A binder for this site on cytidylate kinase from Sulfolobaceae had to cover a largely helical surface of mixed chemistry. Leucine and isoleucine side chains lay alongside exposed aromatic rings, with charged and amide groups among them. Burying the nonpolar atoms is generally favorable, but any polar group buried with them loses its water and needs a new partner. Every structure and every effect on binding described here came from computational prediction, and none was measured.

Target sequence: MIIVVSGPSGSGKTTIARSISAKYGFKFVSGGSIFREKANLKGVDILQFNKEAEKDFYIDKVIDKEILRQANEDNVVIESHIAGWILVNKSSVSIYLWAPLEERARRISKRDGITYQDALLSIIKREQSHYYRFWKYYGIDIQDTSLYDLVINTSKLTQEGVLQLIDIFLNLYQKR

Starting 72-residue minibinder: MMEFIKEILKDFAKNSNGTFDDLEEELEKKKDGHADDGEEVEAFEKALHMVNYFKRQLSLKQFLEIQLKLLR

Folding the sequences together gives this model.
Amino acid sequence: MIIVVSGPSGSGKTTIARSISAKYGFKFVSGGSIFREKANLKGVDILQFNKEAEKDFYIDKVIDKEILRQANEDNVVIESHIAGWILVNKSSVSIYLWAPLEERARRISKRDGITYQDALLSIIKREQSHYYRFWKYYGIDIQDTSLYDLVINTSKLTQEGVLQLIDIFLNLYQKR
Amino acid sequence: MMEFIKEILKDFAKNSNGTFDDLEEELEKKKDGHADDGEEVEAFEKALHMVNYFKRQLSLKQFLEIQLKLLR
């Protein structure tokens, strides 16, 4: 079973994907972890590698190929901003988590110990770069959530509440 | 992002009556005038995609303020 958890920064996708992995005994795979591993193998720090990725879509393609390779294993949870698009023909269940931009900025501000304004600018810079690159090079509109099986606004729910919704969905899906 | 994109955004920031649709129309119009330069066309395409991505998430005023901070 291949579960995809996607969403923008600050949506809660990593926390939820880790919780699903722990609950069902599934392997956890993160696009962010793959990105960091590739930076380490290249011998560059993460900030420099981010700058390189903004200029060279080949880096995005390498990460996407690794996500595809990891999706050949059984019983895996794959988490990334765009994994639903990469795995559209492979995933068993695809989940999209989101929250309003202001809420995501507050979460990131608290998580990273930076001001709300700095979190907001960081999110906007990163997301507009992702949106443009994936449209230009893959023809993908990453704002389009119609491919996902379950779309959750996490701004009004606890982490436990989000997990309960996902559990209900997975149990009903398996009973089909 | 090129200085001509920054100037268009500054002009819209001065006029509180503009809309995202007005900004998109101006960016498309200006892009046509730069059709012979691939880097300039790409800058306009980026700007248009940024507008499309954020027009349902931010007010035009918020969008312009943030973009001008990022472009300084």

The binder met the target mainly through its third and fourth helices. Each new design was made from the working design, the best found up to that point, and compared with it.

The first change, Tyr53→Glu in helix 3, was predicted to weaken binding. The tyrosine had lain against target Glu127, Tyr131 and Gln143, forming a hydrogen bond to Glu127 and a backbone hydrogen bond with Gln143. With glutamate, the binder could no longer be placed reliably. Losing the ring and bringing a negative charge near Glu127 were both plausible causes. The starting design was retained.

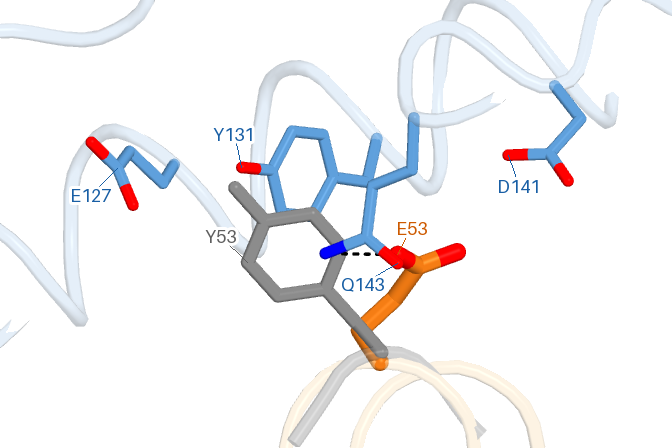
Tyr53→Glu beside target Glu127, Tyr131, Asp141 and Gln143, with the old side chain gray, the new one orange and target residues blue. Dashes in these pictures mark polar contacts in a single prediction; the text follows the consensus of the predictions, so the two can differ.

Glu42→His, Lys46→Gln and Tyr53→His, made together in helix 3, also weakened predicted binding. His42 exchanged a salt bridge to target Lys136 for hydrogen bonds and close contact with Tyr132 and Lys136, while Gln46 rested on Tyr132 as lysine had. His53 still reached Tyr131 and Gln143 but lost Glu127, perhaps because it was shorter than tyrosine. The cost could not be assigned to one change, and none was kept.

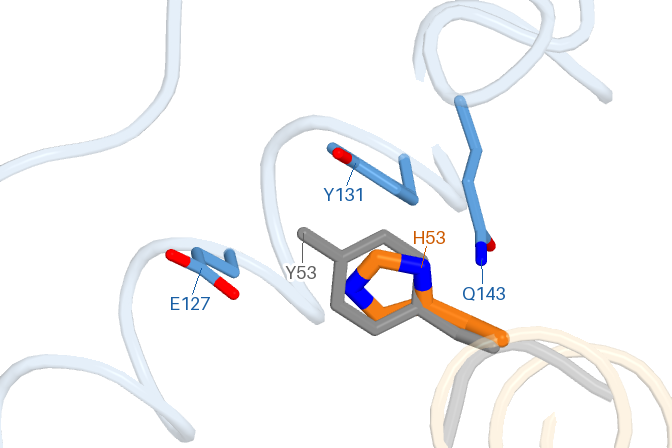
Tyr53→His with target Glu127, Tyr131 and Gln143.

Ile66→Val, in helix 4, left predicted binding essentially unchanged. Isoleucine had fitted against target Leu120, Leu121 and Ile124. Valine, one carbon smaller, kept the latter two, and binder Phe54 gained a contact with target Leu101. This nonpolar patch apparently tolerated a small loss of volume, but the working design kept isoleucine.

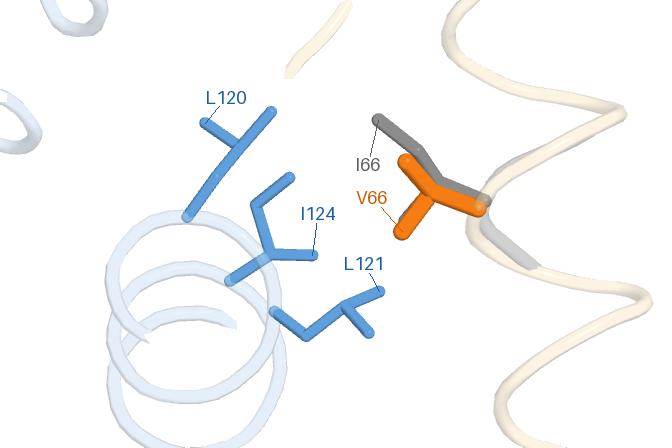
Ile66→Val with target Leu120, Leu121 and Ile124.

The next design combined Glu42→Lys, Gln62→Gly and Gln67→Phe, and was predicted to weaken binding greatly. No dependable binding arrangement emerged. Lys42 put a positive charge where glutamate had paired with target Lys136, and Phe67 could not supply glutamine's hydrogen bond to target Gln128. Gln62 had made no lasting target contact, but glycine there may have destabilized helix 4. Any of these could have contributed, and all were discarded.

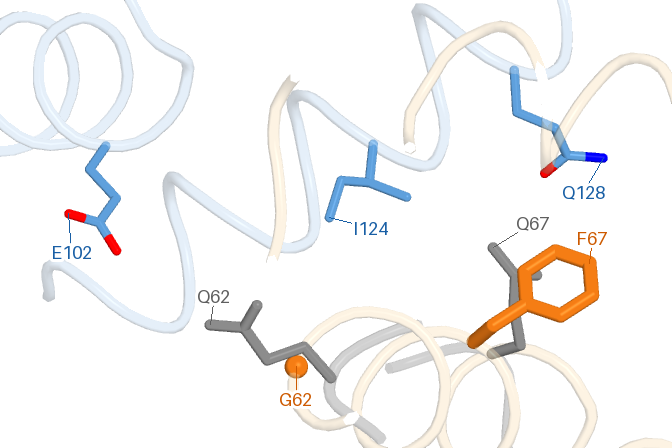
Gln67→Phe and Gln62→Gly with target Glu102, Ile124 and Gln128.

His49→Ser, in helix 3, was predicted to strengthen binding. Histidine had pressed against target Tyr131, Tyr132 and Trp135, whereas serine touched only the two tyrosines. Binder Glu45, one turn away, also gained a salt bridge to target Lys136. A smaller side chain may have let the helix settle more comfortably against the rings, so that giving up a contact improved the overall fit. Ser49 entered the working design.

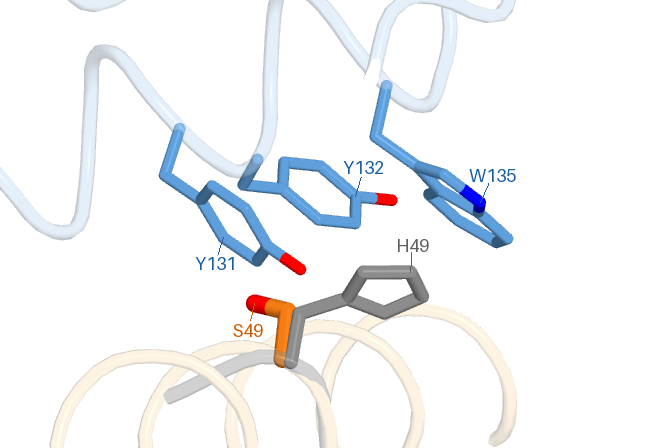
His49→Ser with target Tyr131, Tyr132 and Trp135.

Changing Glu45→Asp made no appreciable difference to predicted binding. Aspartate kept the charge with one methylene less, and lay against target Tyr132 instead of pairing with Lys136. Either the new contact compensated or the salt bridge was worth little, which cautioned against crediting that bridge for the preceding gain. Glu45 stayed.

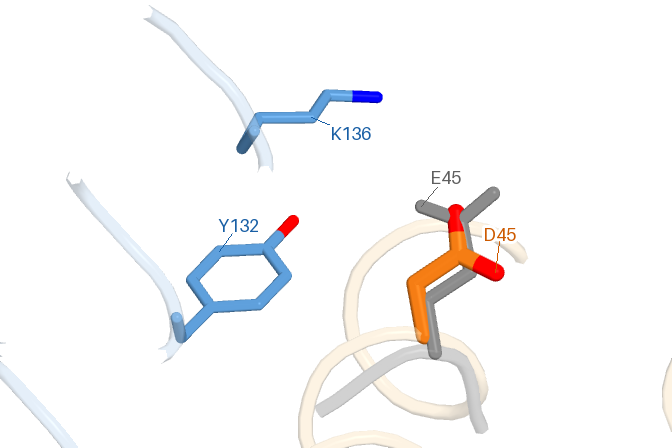
Glu45→Asp with target Tyr132 and Lys136.

With Lys46→Ile, binding was predicted to weaken. Both side chains lay against target Tyr132, so the contacts did not explain the loss. Isoleucine, branched close to the backbone, may have fitted the ring less well than the long lysine chain. Greater hydrophobicity alone was not enough, and lysine was retained.

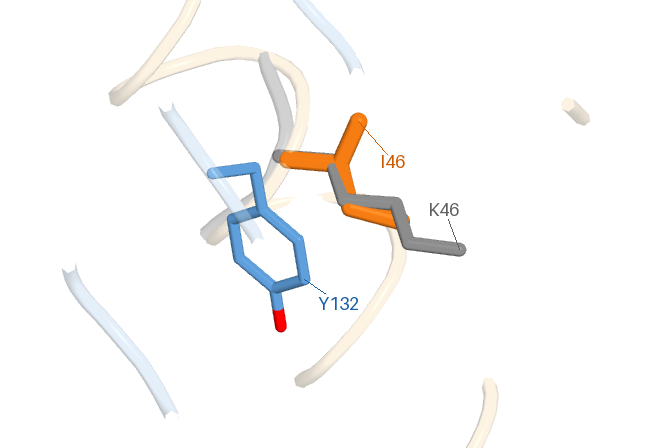
Lys46→Ile with target Tyr132.

Met50→Thr, also in helix 3, strengthened predicted binding. Threonine touched target Gln128 just as methionine had, and no new partner accounted for the gain. A compact, partly polar side chain may have suited the neighboring amide better than a long, flexible, nonpolar one. The change was carried forward with Ser49.

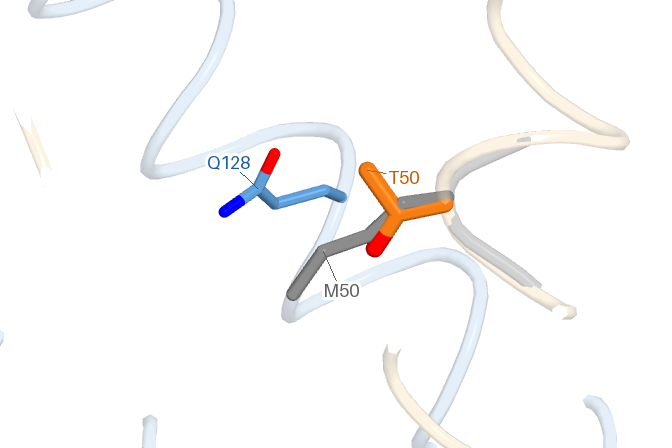
Met50→Thr with target Gln128.

Predicted binding held about level after Asn52→Lys. Asparagine had formed a hydrogen bond to target Tyr131, while lysine only brushed Tyr131 and Gln143. That bond seemed dispensable, as exposed hydrogen bonds often are when water can take their place. The working design kept Asn52.

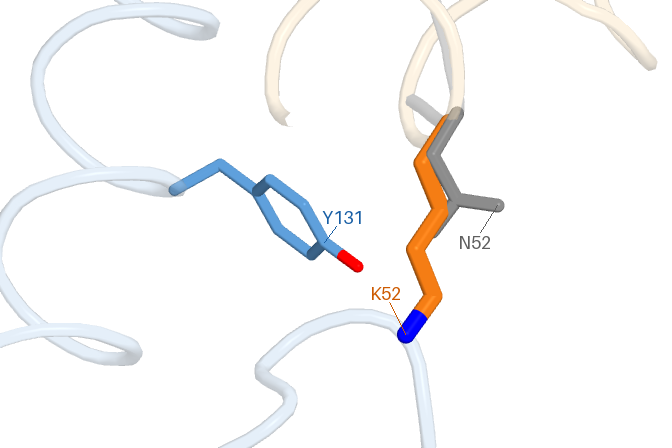
Asn52→Lys with target Tyr131.

Together, Glu45→Arg, Gln57→Phe and Gln67→Arg were predicted to weaken binding sharply, and the binder's position on the target became uncertain. Arg45 reversed the charge that had paired with target Lys136. Phe57 put a bulky ring in the loop after helix 3, where glutamine had grazed target Leu101, Arg104 and Gln143. Arg67 replaced the neutral partner of Gln128 with a longer, charged group. Repulsion and crowding were both possible but could not be separated, and the design was dropped.

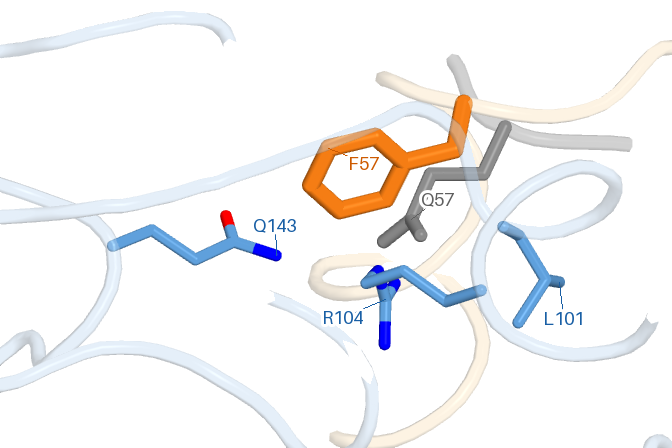
Gln57→Phe with target Leu101, Arg104 and Gln143.

Another design joined Gly33→Glu, Glu42→Ile and Lys46→Phe, and was predicted to strengthen binding. Position 33, in helix 2, made no persistent target contact in either form. Glu42 had by then lost its salt bridge and only skimmed target Tyr132, as did Ile42. Phe46 extended lysine's contact with Tyr132 to Gln128 and Ser129, and binder Glu45 gained a hydrogen bond to Tyr132. A flat ring may have covered this surface in a way that isoleucine at position 46 could not, although glutamate could also have steadied helix 2. No change was isolated, so the gain belonged to the set, and all three entered the working design.

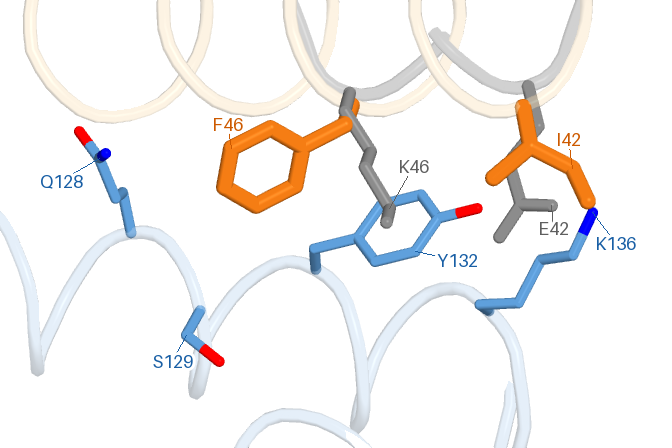
Lys46→Phe and Glu42→Ile with target Gln128, Ser129, Tyr132 and Lys136.

Arg72→Asn, at the binder's C-terminus, had no clear effect on predicted binding. Neither residue engaged the target consistently, so the lost charge apparently mattered little. Arginine was kept.

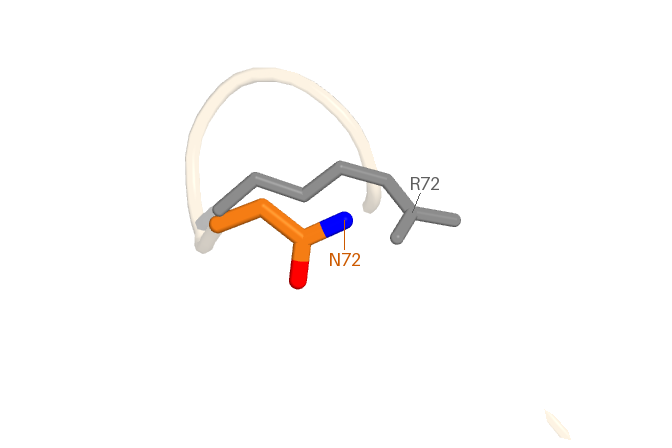
Arg72→Asn, with no target residue near enough to be drawn.

For Gly38→Pro, the computed binding was much the same. Neither residue held a target contact. Proline disrupts the middle of a helix but is often tolerated near its beginning, which may have applied here in helix 3. The change was not adopted.

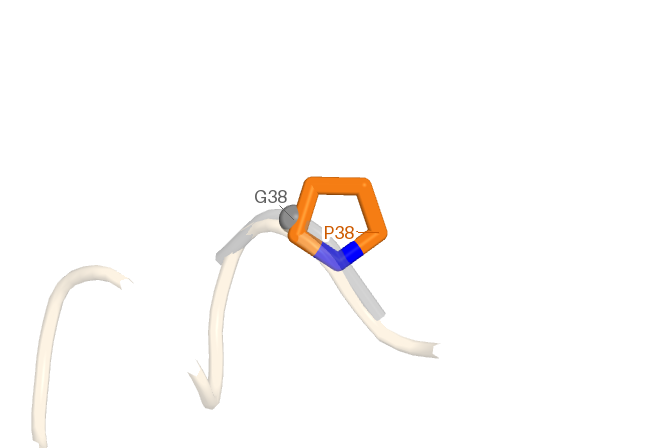
Gly38→Pro, with no target residue within drawing range.

The combination of Asn52→Pro, Leu58→Gln and Gln67→Leu was predicted to weaken binding severely, leaving no trustworthy model of the complex. Pro52 removed the hydrogen bond to target Tyr131, but since lysine had been tolerated there, distortion of helix 3 was the likelier concern. Gln58 made polar a loop residue that had rested against target Leu101, and Leu67 could not hydrogen-bond to Gln128. Their separate effects remained unknown, and the working design stood.

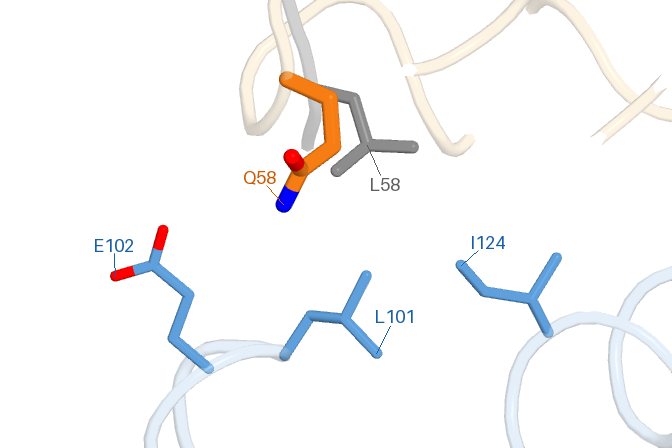
Leu58→Gln, laid onto the earlier design's pose, with target Leu101, Glu102 and Ile124.

Lys30→Leu, in helix 2, was predicted neither to strengthen nor to weaken binding noticeably. Both residues stayed out of regular contact with the target, and an added contact between binder Glu45 and target Tyr132 brought no evident benefit. Lys30 remained.

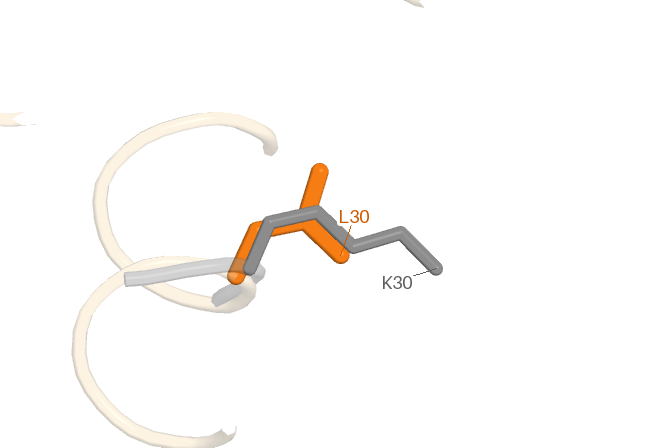
Lys30→Leu, with no target residue close enough to be shown.

The best design overall therefore carried Gly33→Glu, Glu42→Ile, Lys46→Phe, His49→Ser and Met50→Thr. It was predicted to bind far more strongly than the starting design, and its interface was modelled with confidence.

Final sequence: MMEFIKEILKDFAKNSNGTFDDLEEELEKKKDEHADDGEEVIAFEFALSTVNYFKRQLSLKQFLEIQLKLLR

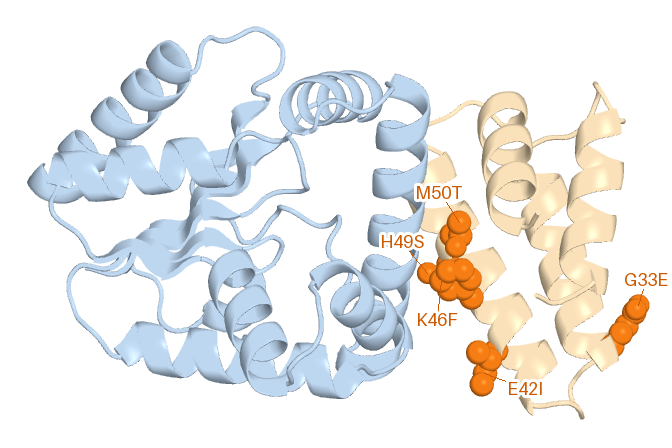
The final complex, with the target pale blue, the binder pale orange and side chains that differ from the start as orange spheres.

For this target, the predictions favored a helix 3 with both aromatic and small side chains. Binder Tyr53 supplied a ring and hydrogen bonds at target Glu127, Tyr131 and Gln143. Small polar residues were preferred at position 49, against Tyr131 and Tyr132, and at position 50, against Gln128. Phe46 spanned Gln128, Ser129 and Tyr132, though its benefit was seen only alongside other changes. Nonpolar binder residues at positions 54, 58, 66 and 70 covered the patch formed by target Leu101, Leu120, Leu121 and Ile124, with valine tolerated at 66.

Among the polar contacts, position 45 accepted either acidic residue near target Tyr132 and Lys136, and position 52 did not need its hydrogen bond. Binder Gln67, the partner of target Gln128, seemed prudent to keep, since every design replacing it fared much worse, albeit always with other changes. The predictions argued against glutamate at 53 and isoleucine at 46 and, less directly, against positive charges facing target Lys136 or proline within the binding stretch of helix 3. Single changes away from the interface offered no predicted gain.